# Side-chain replacements in a minibinder against MoaE

The target was molybdenum cofactor biosynthesis protein MoaE from Methanogenium.

Target sequence: MISIQKEDIDIGSLIQQSRDIDMGAQVVFVGTVRDDGIEAIEFEADRETAIADLRALAAEAMDKFGLISVDIIHRDGLLEKGETILVIIAGAAHREEGFDGCRFIIEEIKRYVPIWKKDITATGESHWHD

Starting binder sequence: GEVIRKILTPEEFEDFVREELKEYSDLADFVIDLVEEILDYGYTVILIGSDGLENIDKIKVNVDENNTVTIEIFYN

Computed backbone of the complex, before any changes:
């Protein structure tokens, strides 16, 4: 499943739906709003472009690392500290493939996928990041 | 289950992870690499499978604005 959505992510259901009998491992990455002096992060995306890029990236990771399945769900809009931002589920025959695939996906999202963020502090200060 | 929690500098973080997860060097590498690639939010890794990692439930990491790293390792 590849999605950009405002609503919270049901991680348990995604894990169960993505399971396959041939998987020896599922590597689940959950990115969350940090608890380090910010109150919230606002994410903005060109949803159609970002979804297309995420689908292509998932297919590339599956080819490159031999993954059985990839789920990538990113939230957009205003997220408060402790809320989930991003879930990646890399299903593979072995855990090393899942680690490598998941790492690759995270790196490529940060470098090339058009999703922008702005930190919001307790004083209301904000800065847009790349 | 047991929880190990540490508050570390980036240098101490790498050393701690490599020693604590020395029997799982691929997981250690993964966790260390994620800190270098994740600049602006915390993360949780959940491991599902039978590849000898069943003793670890999840690993949570947060990096604050001063590059202080908090890591929690949740054992089953």

All structures and binding effects described here were computed, not measured in a laboratory.

## F30I, I48M and E65I

In the starting binder, helix residue F30 packed against target V27, F99, C102 and R103. Strand residue I48 grazed target Q26 and V28, and loop residue E65 grazed target D36. With all three replaced, predicted affinity fell sharply.

M48 formed a backbone hydrogen bond with target Q26, and I65 met target R34 and D36. I30, however, lay against target R95, E96 and F99, suggesting that it could not fill the aromatic ring's site.

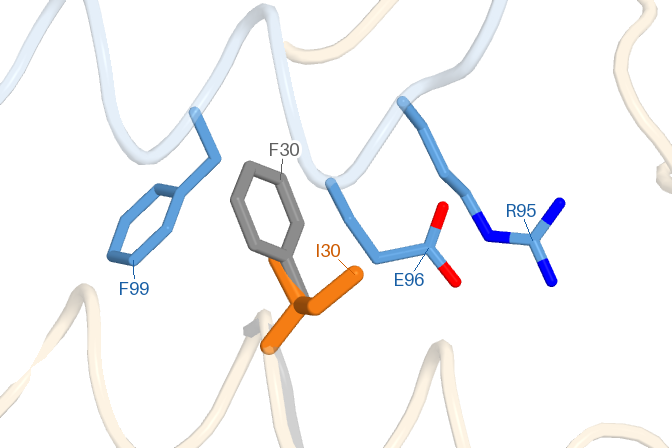
F30I beside target R95, E96 and F99, with the old side chain gray, the new one orange and target residues blue. Each close-up shows one of several predicted models, with close polar atoms joined by dashes; the discussion ignores those that don't recur across predictions.

## F30M, L39T and I46W

This variant replaced F30 along with L39, which brushed target K110, and I46, which brushed target V28 and V30. The prediction was greatly reduced binding.

T39 hydrogen-bonded to target R34 through the backbone, and W46 packed against target I15 and V28. M30 retained target F99 but lost V27, C102 and R103, which may have outweighed those gains.

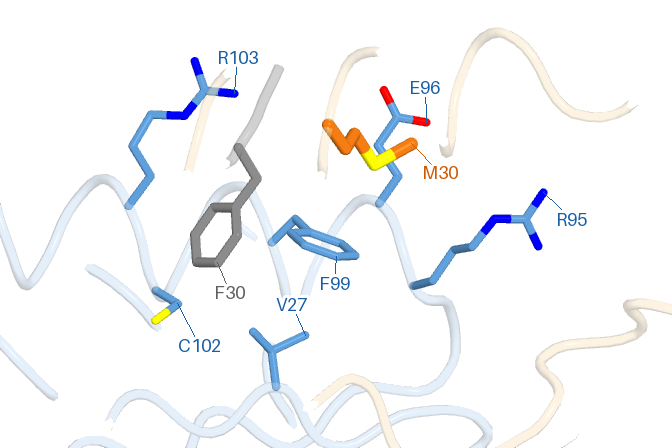
F30M with target V27, F99, C102 and R103.

## D29E, V45S and L53Y

Binder helix residue D29 and strand residue V45 lightly touched target R103 and V28, respectively, while loop residue L53 rested on target R95. Modelled binding after their replacement was far worse than that of the parent sequence.

Y53 hydrogen-bonded to target R95 and reached F99, but E29 and S45 contributed little contact. The salt bridge from binder D40 to target K117 disappeared, and polar S45 may also have destabilized its strand.

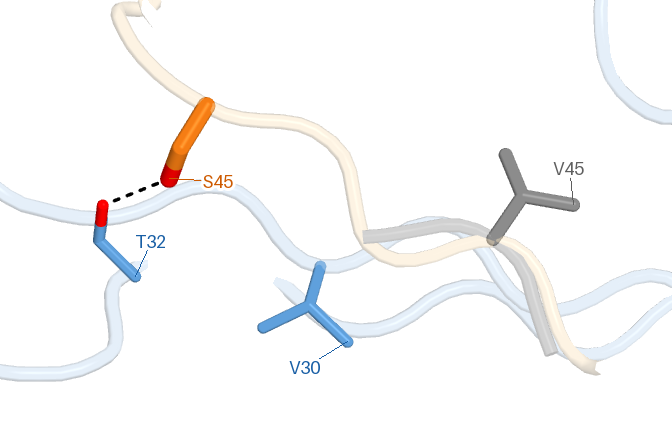
V45S near target V30 and T32.

## T44G, I48V and L53D

Binder T44 grazed target F29 and V30, I48 grazed Q26 and V28, and L53 lay against R95. These replacements lowered predicted affinity steeply.

The complex could not be modelled reliably. Glycine tends to weaken strands, but its effect was not isolated.

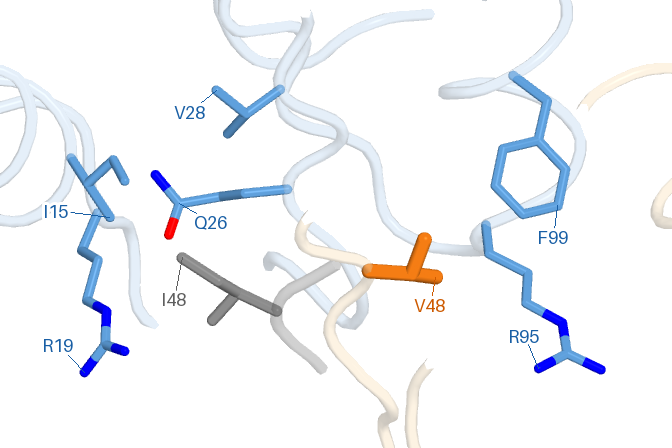
I48V near target I15, Q26 and V28.

## L34E, I46L and E65N

Binder helix residue L34 packed against target F29 and I106, whereas I46 and E65 made only marginal contacts. Their replacement was predicted to reduce binding severely.

No dependable binding arrangement emerged. Placing charged E34 against a hydrophobic patch was a plausible cause.

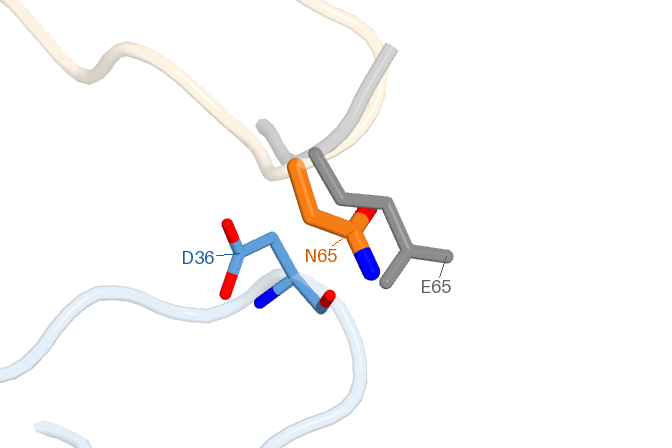
E65N, overlaid on the parent pose, near target D36.

## F30M and E65K

This variant replaced F30, seated between target V27 and F99, and E65, at the edge of target D36. Its computed binding was worse than the parent's.

K65 hydrogen-bonded to the backbone of target D35, while M30 lay against target R95, E96 and F99. The binder shifted and lost its salt bridges to target R103 and K117, consistent with the F30 ring having held it in place.

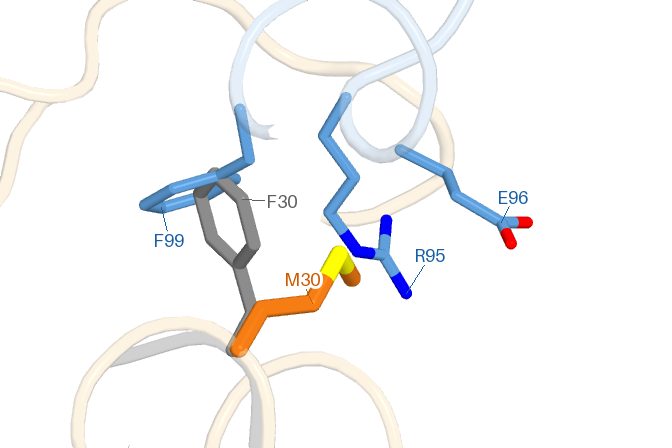
F30M beside target R95, E96 and F99.

## F30A and E65H

The same binder positions, facing target F99 and D36, received alanine and histidine. Predicted affinity dropped markedly.

H65 packed against target D36, but A30 kept only F99 of the ring's partners. The binder again shifted and lost the same salt bridges, probably because a methyl group left the site underfilled.

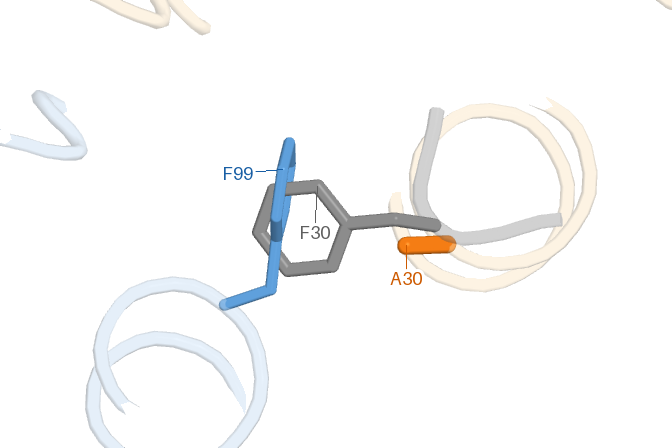
F30A beside target F99.

## D26E, F30S and D40Q

Binder D26 and D40 formed salt bridges with target R95 and K117, respectively, and F30 occupied its site beside target F99. Replacing them was predicted to weaken binding greatly.

The model gave no trustworthy placement. Losing both an aromatic anchor and a charge may have been too costly.

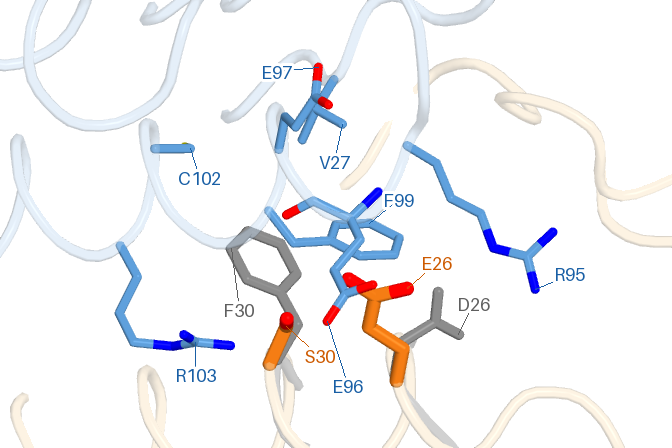
F30S and D26E, overlaid on the parent pose, near target V27, R95, F99 and R103.

## D33N and L53F

Binder helix residue D33 formed a salt bridge with target R103, and L53 contacted target R95. The variant's expected binding was poorer than the parent's.

F53 kept target R95 and added F99, but neutral N33 scarcely reached target R103. The added packing apparently did not compensate for the lost charge pair.

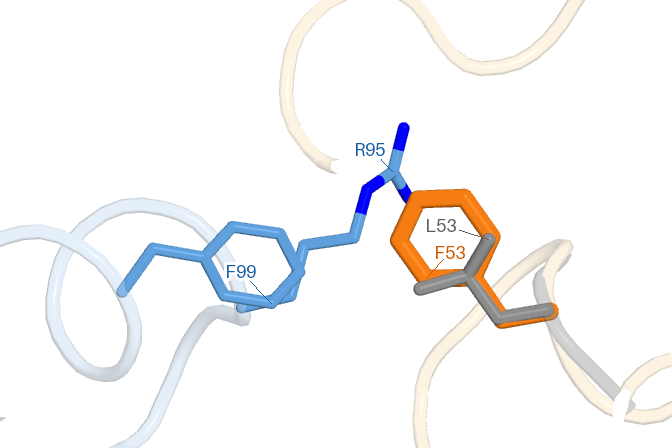
L53F beside target R95 and F99.

## Y41E, G42E and T44S

Along the binder's second strand, Y41 packed against target F29, G31 and I85, G42 paired with the backbone of target T32, and T44 grazed target F29 and V30. With these replacements, predicted affinity rose, and the variant became the parent sequence.

E41 formed a salt bridge with target K117 as binder D40 lost its own. E42 kept the backbone pairing, added hydrogen bonds to target T32 and packed against R34, while S44 paired with the backbone of target V30. Better strand pairing probably contributed, although no replacement was tested alone.

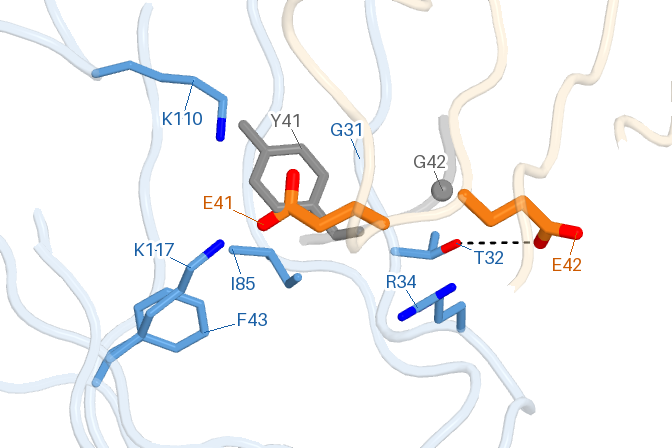
Y41E and G42E with target T32, R34, K110 and K117.

## V45W, S50N and D64Y

In the new parent, V45 brushed target V27 and V28, loop residue S50 paired with the backbone of target G24, and D64 sat near like-charged target D36. The replacements were predicted to reduce binding.

W45 packed against target F29 and Y64 against D36, but the binder shifted, losing backbone pairing with target G24 and T32. The bulky tryptophan may have displaced the strand.

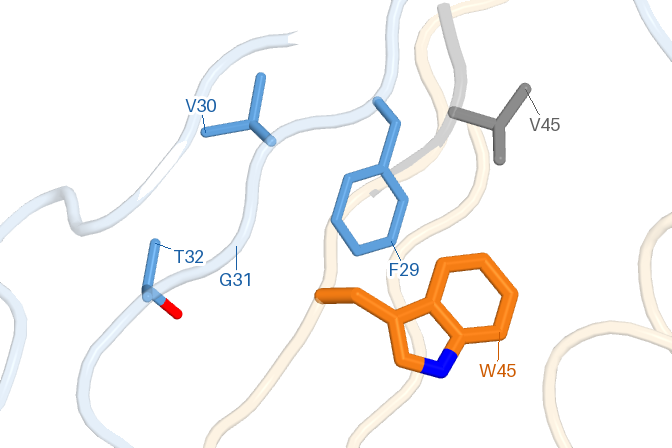
V45W near target F29, V30, G31 and T32.

## E37Q, E42R and Y43I

Binder E37 lay against like-charged target E107, E42 engaged target T32 and R34, and Y43 packed against target F29. Modelled binding after replacement was far below the parent's.

Q37 removed the charge conflict, and R42 formed salt bridges with target D36 and D119, although it approached positive R34. I43 moved to target G31 and I85, while binder S44 paired with target T32 instead of V30. This slip in strand register probably outweighed the new charge pairs.

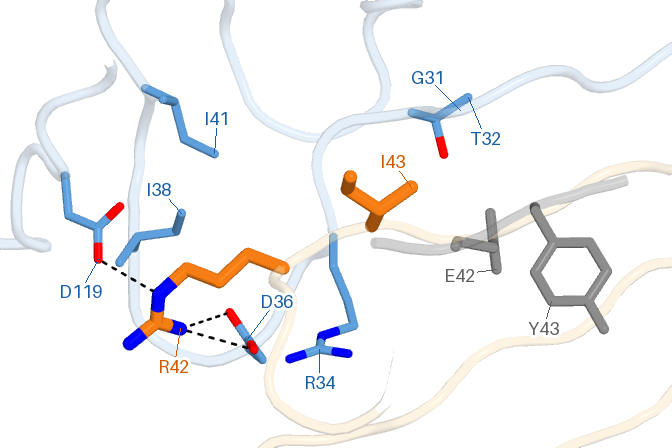
E42R and Y43I with target G31, T32, R34, D36 and D119.

## I38M, I48V and D57E

Binder loop residue I38 contacted target F29, I48 now packed against target I15 and paired with the Q26 backbone, and D57 had no stable target partner. The replacements raised predicted affinity, and all were carried forward.

M38 and V48 preserved their predecessors' contacts, and E57 remained unengaged, so the contacts did not explain the gain. It did suggest that I48V had not caused the earlier decline alongside T44G and L53D.

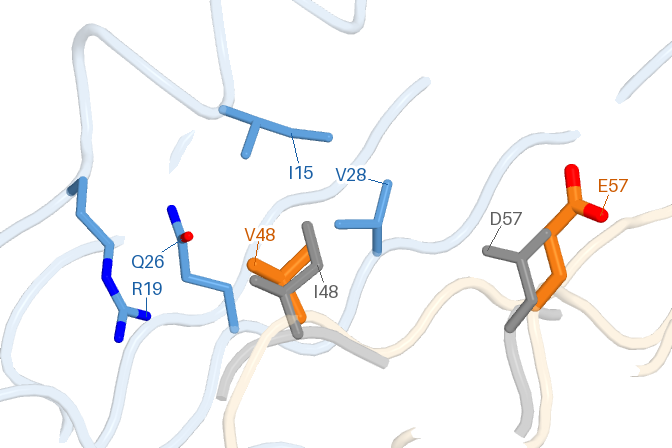
I48V and D57E, with target I15, Q26 and V28.

## F30L and E41Y

Binder F30 still occupied its original site, and E41 formed salt bridges with target K110 and K117. Replacing both was predicted to impair binding heavily.

Y41 merely packed against target K110, and L30 lay against target R95, E96 and F99. Both the lost charge pairs and the missing ring probably mattered.

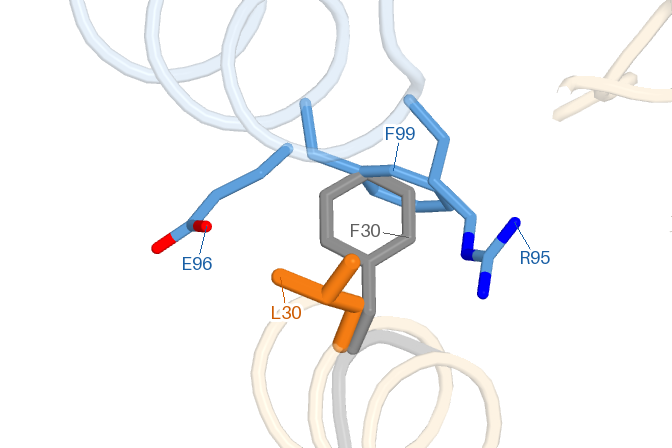
F30L beside target R95, E96 and F99.

## F30L, S44I and V48N

Alongside F30, this variant replaced S44, paired with target V30, and V48, which contacted target I15 and Q26. Its computed binding was much worse than the parent's.

I44 and N48 preserved backbone pairing, and N48 added a hydrogen bond to target Q26 but lost I15. L30 reached only target F99 and R103, again suggesting insufficient hydrophobic packing.

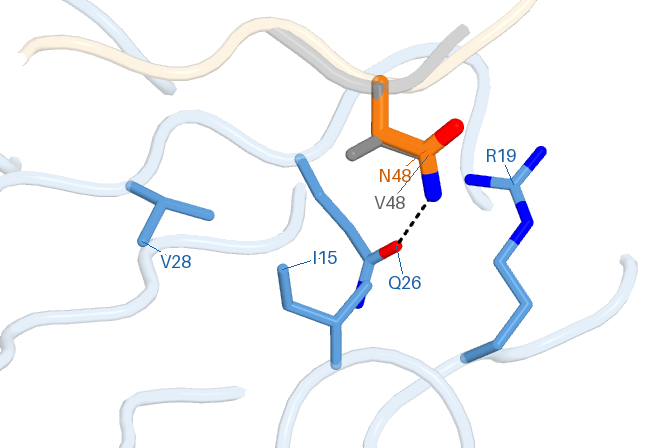
V48N near target I15, Q26 and V28.

## Y43F and N62S

Binder Y43 packed against target F29, and N62, in the third strand, hydrogen-bonded to target R34. Predicted affinity increased with these replacements, giving a new parent sequence.

F43 retained target F29, while S62 only grazed R34. No new contact explained the gain, although removing a hydroxyl may have suited the hydrophobic surroundings.

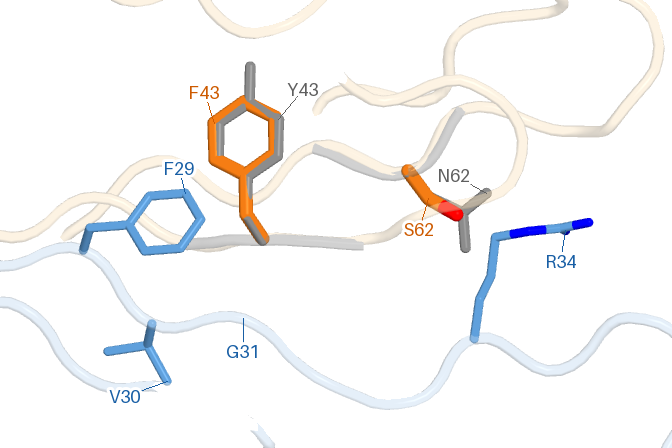
Y43F and N62S with target F29 and R34.

## F30V, S62D and E65W

Binder F30 sat beside target F99, S62 brushed target R34, and E65 now formed a salt bridge with R34. Their replacement was predicted to cause a large loss of binding.

No reliable complex was obtained. Loss of the ring and of the salt bridge were both plausible causes.

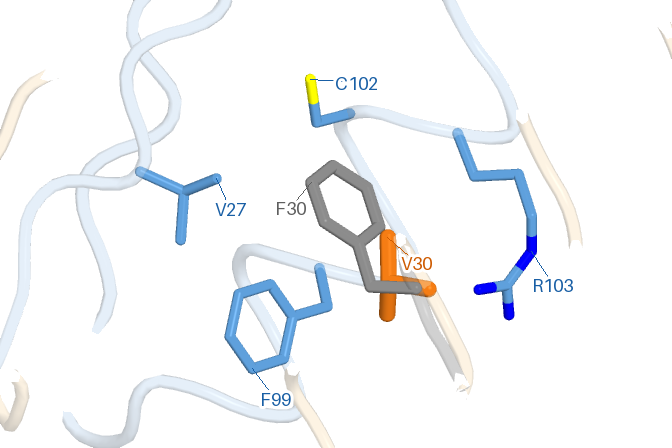
F30V, overlaid on the parent pose, near target V27, F99, C102 and R103.

## The final design and the target's preferences

The best design carried I38M, Y41E, G42E, Y43F, T44S, I48V, D57E and N62S. Its interface was modelled with confidence, and its predicted binding far exceeded that of the starting binder.

Final binder sequence: GEVIRKILTPEEFEDFVREELKEYSDLADFVIDLVEEMLDEEFSVILVGSDGLENIEKIKVSVDENNTVTIEIFYN

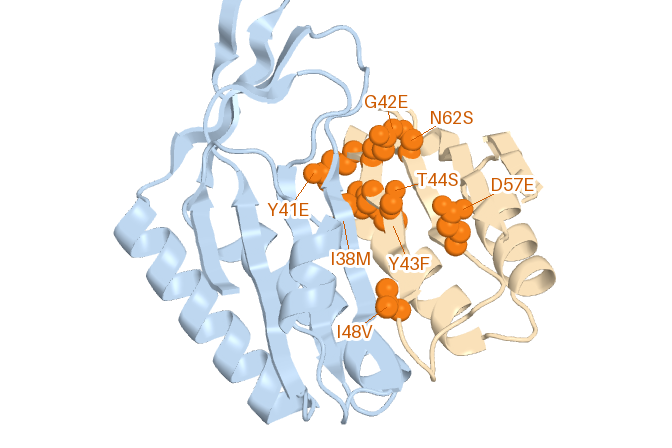
The final complex, with the target pale blue, the binder pale orange and replaced side chains as orange spheres.

The predictions favored a binder helix with phenylalanine at position 30, against target V27, F99, C102 and R103. Every variant lacking it fared worse, although each carried other replacements. Hydrophobic L34, M38 and F43 covered target F29, and V48 met target I15.

They also favored backbone pairing of binder positions 42, 44, 46, 48 and 50 with target T32, V30, V28, Q26 and G24. Acidic side chains suited the surrounding positive charges: binder D26 faced target R95, D33 faced R103, E41 faced K110 and K117, and D40 and E65 faced R34.

The predictions argued against shrinking position 30, neutralizing these acids, placing charge at position 34, or adding side chains that shifted the paired strand, even when they brought new contacts.